Designing a nanobody against a Lewinellaceae protein

The surface this nanobody covers is a helical stretch of the target together with nearby loops and strands, a mixture of polar, charged and nonpolar groups. The target is a putative restriction endonuclease domain-containing protein from Lewinellaceae, possibly just one domain of it. Every structure and outcome described here is computed, not measured.

Target sequence: MTALPMQSVAPRDINLGALGIQPFKITLERYTALIDAGFLDENDKVELIFGQLVEIMPVGKKHGDCIDDLNDFFTPQYFKTHRCRVQNPVNLAHNSQPEPDFALINRASYAQRDGNPIVDDIDLLIEVSDSTLSFDRTIKTNLYAYSGVNEYWIVNLVENVIEVHLSPDLKSGLYNSVSRFGLEEQFESPFCGRVSVKELIKL

Starting nanobody: EVQLVESGGGLVQAGGSLRLSCVASGINLSASTLAWYRQPPGNERDWVATIILWMESYADSVKGRFTVSRDNAKNTLYLQMNSLEPEDTATYYCWDQLNRIWGQGTLVTVSS

Predicted structure:
């Protein structure tokens, strides 16, 4: 993955941690209050990860097409029992409100929520990775494991594989099972059964 | 060439201390989540500690005795092990989550 050219030293490029300055941690409650008051909205393109505001990268054509393909695959099969939640918030542990690219939200449990879905409502969570692979493989993986997300996929458009994460360990922030499957392979999902990678990554 | 190389293992008396190092080459550790695991003789590999950018977590068996840290300038992950007991005897491995690679391991033997 090629990094964007560096511009001149700008405020967003300064590492305050290297200067011994700690960023202010935002609680989920405070973040929600900022949204409810209209100080943050969908146009700000941010998510809350471990108490930090994180910029959501723009969606390119490959990424958007893959999300469309996921929707085409899952919606006909699951619309009666699940919401296919696309790039909308979920409330997770450690003061976090990510916006996963795709999530299967259980309708029965979610009907009882007075807010965004929580981990108990999430049967499958998927990130589609093109320019964000490092983030999806590290920080987001750790957040999802700490939160107890039982099945997490990275649809890796850089290498054309699906990386399947199972058995989260809430103490380590790691998944005990991580497997990768290429275009010609199939795998068994605890949630949805047999999956052919070619059905989800279309070249 | 991408690799992780652990060092600092050896024989130590119970109650003693060791510091393990894991030096990366061909990759940059600063963006990754890093972990230590250990494999006691004849047993499976057990999680010891994780370091995520600004967070640390530890297995219950080592909490308060072991400290994980990193030095990004040296591209190195550390494990400071204090108050060692014979049950800490194991081969210790570092794990780089971003790159999905293991180190070769370093043996720690704690004698009673």
């Amino acid at each position: 993955m090629t990094a964007l050219p560096m511009q001149s030293v700008a405020p967003r490029d300064i590492n305050l941690g290297a200067l011994g300055i700690q960023p202010f941690k935002i609680t989920l409650e405070r973040y929600t209050a900022l949204i409810d008051a209209g100080f943050l909205d969908e146009n700000d393109k941010v998510e809350l990860i471990f108490g930090q505001l994180v910029e959501i990268m723009p969606v390119g054509k490959k990424h958007g097409d893959c999300i469309d393909d996921l929707n085409d695959f899952f919606t006909p099969q699951y619309f009666k029992t699940h919401r296919c939640r696309v790039q909308n918030p979920v409330n997770l542990a450690h003061n976090s409100q990510p916006e996963p690219d795709f999530a299967l939200i259980n309708r029965a449990s979610y009907a009882q929520r007075d807010g965004n879905p929580i981990v108990d409502d999430i049967d499958l969570l998927i990130e589609v990775s093109d320019s964000t692979l490092s983030f999806d493989r590290t920080i987001k993986t750790n957040l999802y494991a700490y939160s107890g997300v039982n099945e997490y996929w990275i649809v890796n458009l850089v290498e054309n594989v699906i990386e399947v994460h199972l058995s989260p360990d809430l103490k380590s922030g790691l998944y005990n099972s991580v497997s990768r499957f290429g275009l010609e392979e199939q795998f068994e999902s605890p949630f949805c059964g047999r999956v052919s990678v070619k059905e989800l990554i279309k070249l | 060439e991408v690799q992780l190389v652990e060092s600092g293992g050896g024989l130590v008396q119970a109650g003693g201390s060791l510091r393990l190092s894991c030096v990366a080459s061909g990759i940059n550790l600063s963006a990754s989540t890093l972990a230590w695991y250990r494999q006691p003789p004849g047993n499976e590999r057990d999680w010891v500690a994780t370091i995520i950018l600004w967070m640390e977590s530890y297995a219950d068996s080592v909490k308060g005795r072991f400290t994980v840290s990193r030095d990004n300038a040296k591209n190195t992950l550390y494990l400071q092990m204090n108050s060692l007991e014979p049950e800490d005897t194991a081969t210790y491995y570092c794990w780089d989550q971003l790159n999905r690679i293991w180190g070769q391991g370093t043996l720690v033997t704690v004698s009673s």

Numbering runs sequentially along each chain and follows no antibody scheme. All changes are to the nanobody, and each design is built on and compared with the template, the best design up to that point.

The first change is T50P in CDR2, where threonine hydrogen-bonds to the backbone of target S172. Predicted affinity is far lower, and the complex cannot be modelled with confidence. Proline has no hydroxyl to make that bond, and its ring may also distort the nanobody's backbone. The starting sequence remains the template.

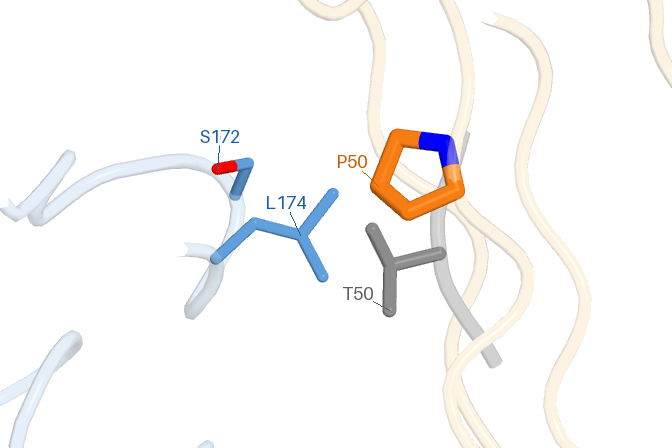
T50P beside target S172 and L174, with the old side chain in gray, the new one in orange and target residues in blue. Only one of the repeated predictions is pictured each time, with dashes for its possible hydrogen bonds; the discussion ignores those that don't recur across predictions.

I52V shortens a CDR2 side chain that rests against target N142 and Y146. The change is predicted to be advantageous. Valine keeps the contact with N142 and gives up the one with Y146, so the contacts alone do not explain the gain. Perhaps a smaller branched side chain sits more easily in this space. V52 enters the template.

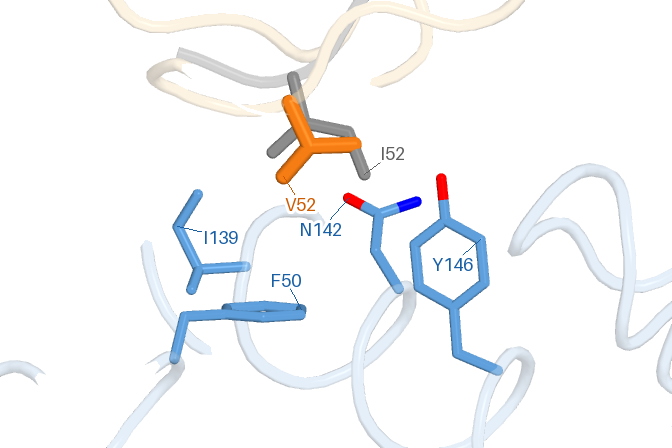
I52V with target F50, I139, N142 and Y146.

S57T adds a methyl group to a CDR2 serine that lies against target Y146 and hydrogen-bonds both to it and to the backbone of target K171. The design scores about level with the template. Threonine reproduces all of these contacts, which suggests that the hydroxyl does the work and the methyl adds little. The template keeps serine.

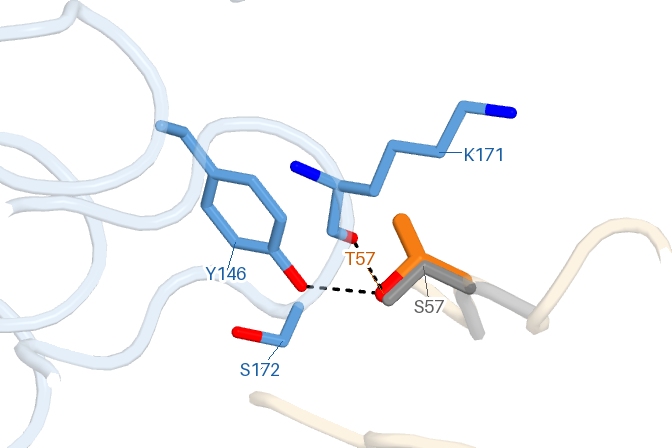
S57T with target Y146, K171 and S172.

The next design combines T33S, V52W and L98P. In the template, T33 in CDR1 touches and hydrogen-bonds to target N142, V52 meets the same residue, and L98 in CDR3 lies along target S134, R137 and T138. The result is a large predicted loss, with no reliable placement of the nanobody. Tryptophan may be too bulky where valine suffices, proline may bend CDR3 away from the helix, and serine offers less nonpolar surface than threonine. Their effects cannot be separated, and none is kept.

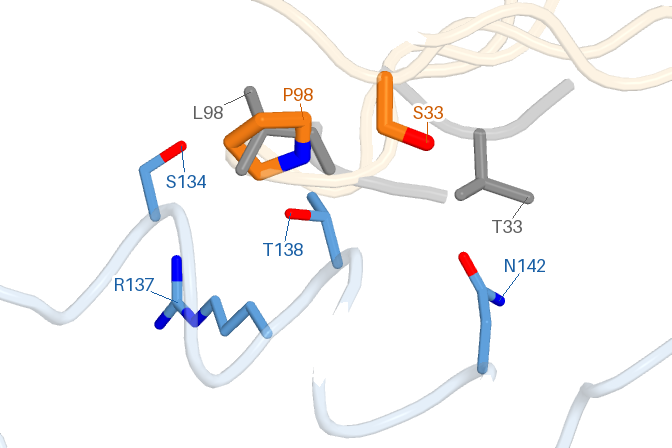
L98P and T33S with target S134, R137, T138 and N142.

A31L, W54R and M55R come together. A31 in CDR1 only grazes target T138. In CDR2, W54 contacts target P23 and Q52, and M55 contacts target F50, H94 and Y146. This design scores far below the template. L31 still hardly reaches T138. R54 moves to target Q22 and hydrogen-bonds to the backbone of target G17, while R55 keeps methionine's partners and adds a hydrogen bond to H94. Elsewhere, the nanobody's S57 loses its bond to target K171 and its L98 loses contact with target R137. Adjacent positive charges may suit this partly aromatic patch poorly despite the new hydrogen bonds, though no single change can be blamed. The template stands.

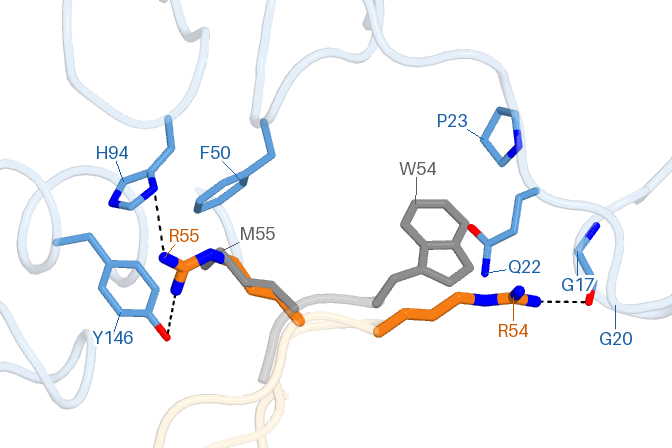
W54R and M55R with target residues including G17, Q22, P23, F50, H94 and Y146.

Another design carries S30G, M55I and R100F. S30 in CDR1 has no lasting contact with the target, and M55 lies against target F50, H94 and Y146. R100 in CDR3 forms a salt bridge with target E163 but also sits near the positive charge of target R137. Predicted affinity is higher. G30 remains out of contact, I55 touches only F50, and F100 settles against target R137 and V178. Replacing repulsion between arginines with an aromatic contact could be worth more than the lost salt bridge, but the gain belongs to the group of changes. All three pass into the template.

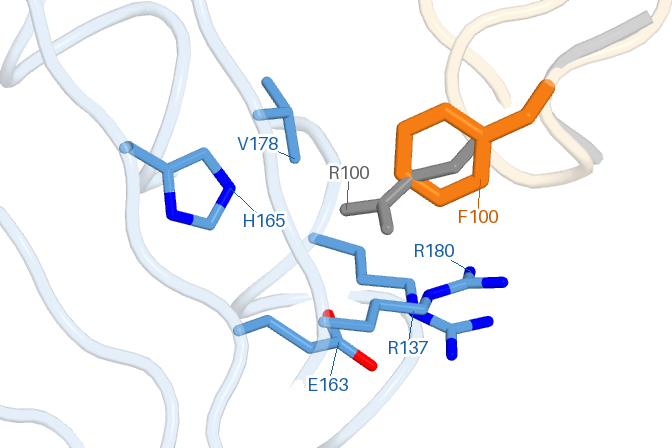
R100F with target R137, E163, H165, V178 and R180.

A31S puts a hydroxyl on the CDR1 alanine that skims target T138. The change is predicted to be tolerated, with essentially no gain or loss. Serine is just as marginal a neighbour of T138, and its hydroxyl apparently finds no partner there. Alanine stays.

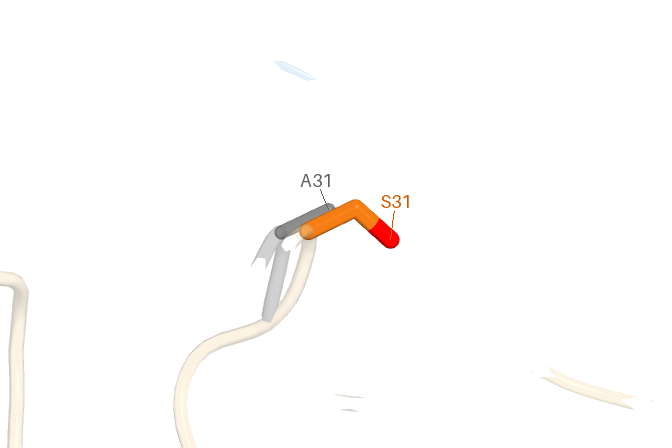
A31S, with no target residue close enough to be drawn.

A31S returns alongside N28S and F100L. N28 in CDR1 makes no steady contact, A31 brushes target T138, and F100 rests on target R137 and V178. The design scores below the template and is set aside. S28 and S31 make no new contacts, while L100 loses phenylalanine's partners and only just reaches target R180. Since A31S is neutral alone, suspicion falls on the other changes, chiefly F100L, because leucine lacks the broad ring that can span R137 and V178.

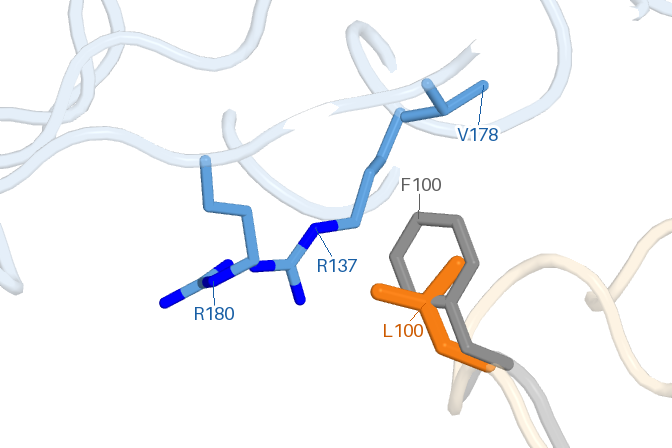
F100L with target R137, V178 and R180.

N28S and F100L are now paired with S32N. N28 is away from the target, S32 in CDR1 sits at the edge of target T138, and F100 contacts target R137 and V178. The outcome is a predicted loss. None of the new side chains holds a contact, although the nanobody's V52 picks up target Y146. The repeated loss of contact at position 100 supports a role for the aromatic ring, but N28S accompanies F100L both times, so this remains an inference. The template is unchanged.

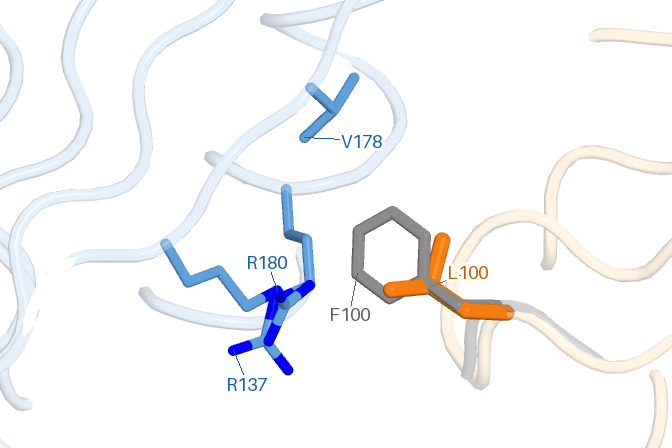
F100L shown against target R137, V178 and R180.

S32R, L53G and Y58H alter CDR1 and CDR2 together. S32 is in slight contact with target T138, L53 leans on target I139, and Y58 grazes target K171. Predicted affinity is much lower. R32 gains nothing at T138, G53 scarcely meets I139, and H58 has no steady partner. The nanobody's F100 also slips off target R137. Glycine removes a hydrophobic contact and can loosen the loop, which makes L53G a plausible cause, though it is not tested alone. These changes are dropped.

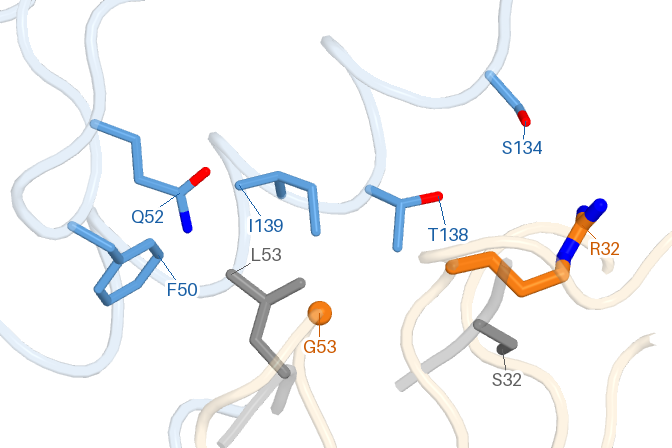
L53G and S32R with target F50, Q52, S134, T138 and I139.

W54L replaces the CDR2 tryptophan that, in the present template, spreads across target K25, F50 and Q52. The change is predicted to be severely damaging. Leucine loses all of those partners and merely brushes target Q22. Hydrophobic character alone is evidently not enough, and the patch seems to need a wide, flat ring, a reading that also fits the earlier design with arginine here. Tryptophan is retained.

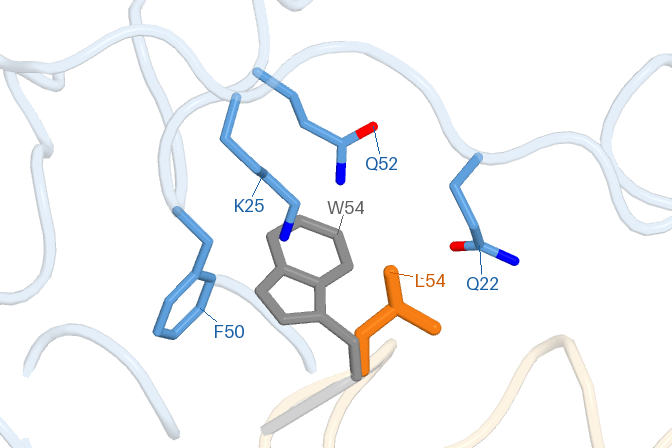
W54L with target Q22, K25, F50 and Q52.

T50S, S57R and L98Y are applied together. T50 hydrogen-bonds to the backbone of target S172, S57 hydrogen-bonds to target Y146, and L98 fits against target S134, R137 and T138. The design scores far below the template, and its binding mode is too uncertain to yield contacts. Serine could in principle preserve the bond at position 50, whereas arginine and tyrosine are much larger than the residues they replace. Crowding is a reasonable but unproven explanation. Nothing is carried forward.

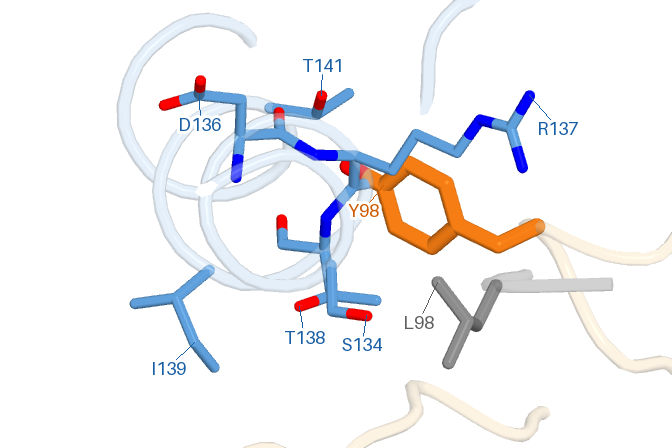
L98Y, with the variant laid onto the earlier design's pose, beside target S134, D136, R137, T138, I139 and T141.

L98N swaps the leucine lying along target S134, R137 and T138 for a polar residue of similar size. Predicted affinity is lower. Asparagine still touches S134 and T138, and its backbone hydrogen-bonds to R137, but its side chain no longer nestles against that arginine. The helix probably prefers leucine's nonpolar surface here, and the designs with proline and tyrosine are consistent with its shape mattering too. L98 stays.

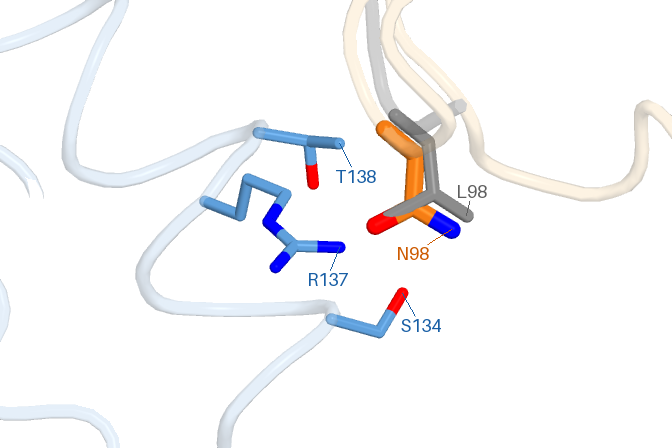
L98N with target S134, R137 and T138.

T50L puts a larger, nonpolar side chain in place of the threonine bonded to the backbone of target S172. This brings a predicted loss. Leucine contacts target L174 instead, and the nanobody's V52, I55 and D60 gain contacts with target I139, Y146 and K171, respectively. The added packing apparently does not make up for the missing hydrogen bond, and the template keeps threonine.

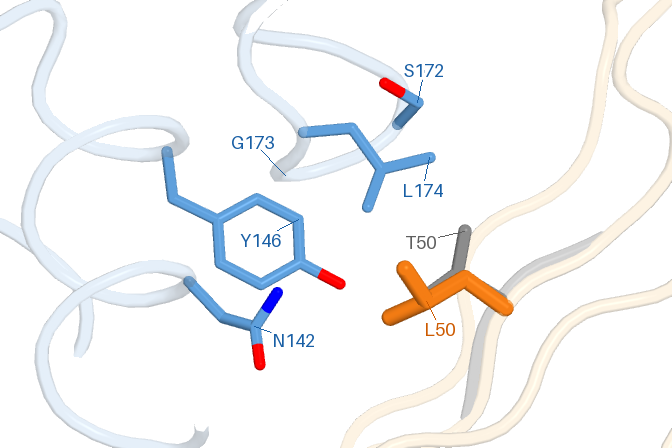
T50L with target N142, Y146, S172, G173 and L174.

T50Y offers an aromatic ring at the same position, where threonine reaches the backbone of target S172. Predicted affinity is far lower, and no trustworthy arrangement of the complex emerges. Tyrosine has a hydroxyl, but carries it much farther from the backbone on a bulky ring. With proline and leucine also scoring below threonine, the site appears to call for a short hydrogen-bonding side chain. The change is discarded.

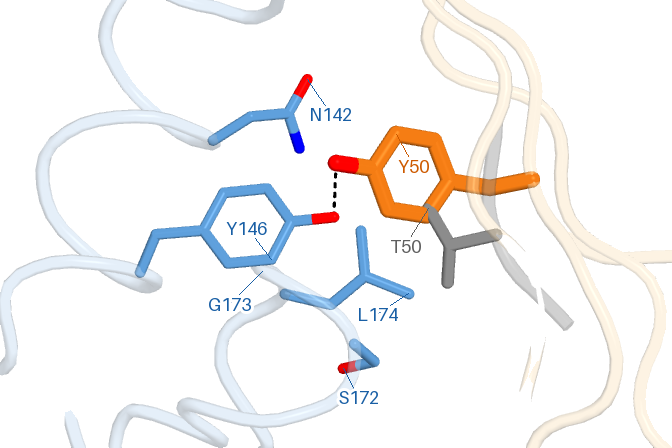
T50Y with target N142, Y146, S172, G173 and L174.

L34F enlarges a CDR1 residue that has no steady contact with the target. The design scores above the template. Phenylalanine does not touch the target either, so direct contacts cannot account for the gain. It may fill space within the nanobody and steady the neighbouring T33, which bonds to target N142. F34 joins the template.

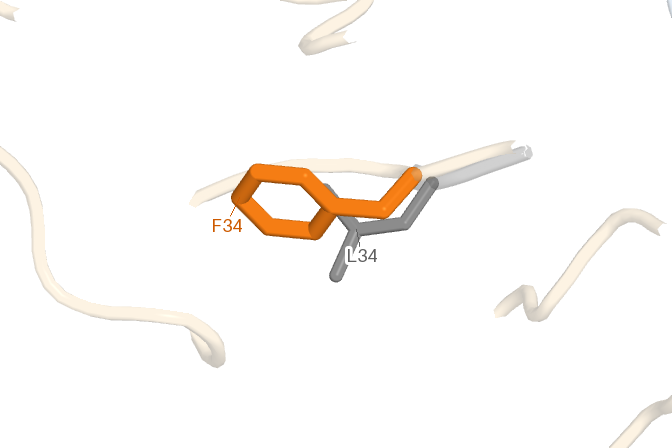
L34F, with no target residue near enough to be drawn.

That design is the best overall. It differs from the start by S30G, L34F, I52V, M55I and R100F, its predicted affinity is far higher, and its interface is modelled with confidence.

Final nanobody: EVQLVESGGGLVQAGGSLRLSCVASGINLGASTFAWYRQPPGNERDWVATIVLWIESYADSVKGRFTVSRDNAKNTLYLQMNSLEPEDTATYYCWDQLNFIWGQGTLVTVSS

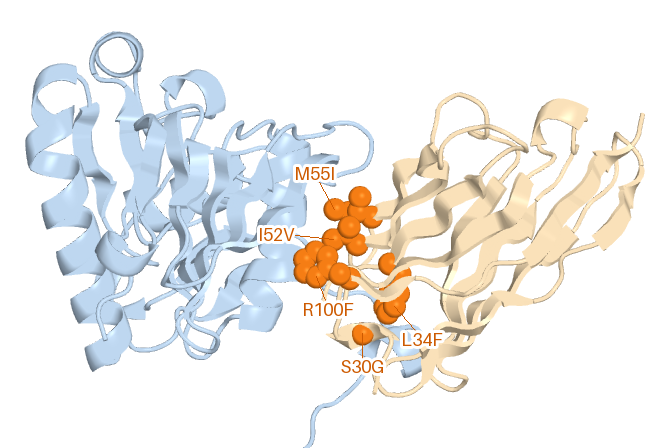
The whole final complex, with the target in pale blue, the nanobody in pale orange and the side chains that differ from the start as orange spheres.

Against this target, the predictions favor a nonpolar CDR2 tip flanked by short hydrogen-bonding residues. At the tip, the nanobody's W54 supplies a broad ring for target K25, F50 and Q52. Its V52, L53 and I55 gather around target F50 and also reach target N142, I139 and Y146, respectively. On the flanks, position 50 favors threonine for the backbone of target S172, and position 57 accepts serine or threonine for target Y146 and the backbone of K171.

Along the target's helix, the predictions favor leucine at nanobody position 98 against S134, R137 and T138. The nanobody's T33 and Q97 hydrogen-bond to target N142, and Q97 also bonds to the backbone of target R137. Phenylalanine appears to suit position 100, near target V178, although it is never tested alone, and it is favored at position 34, away from the target. The nanobody's Y37 and W95 cover target L174, its W47 meets target K171 and S172, and its D60 forms a salt bridge with K171. These supporting positions, like Q97, are never varied.

The predictions argue against proline or large side chains at position 50, leucine at 54 and asparagine at 98. Less certainly, because the evidence comes from combined changes, they also disfavor arginines at the CDR2 tip or at 57, tryptophan at 52, glycine at 53, proline or tyrosine at 98, and leucine at 100.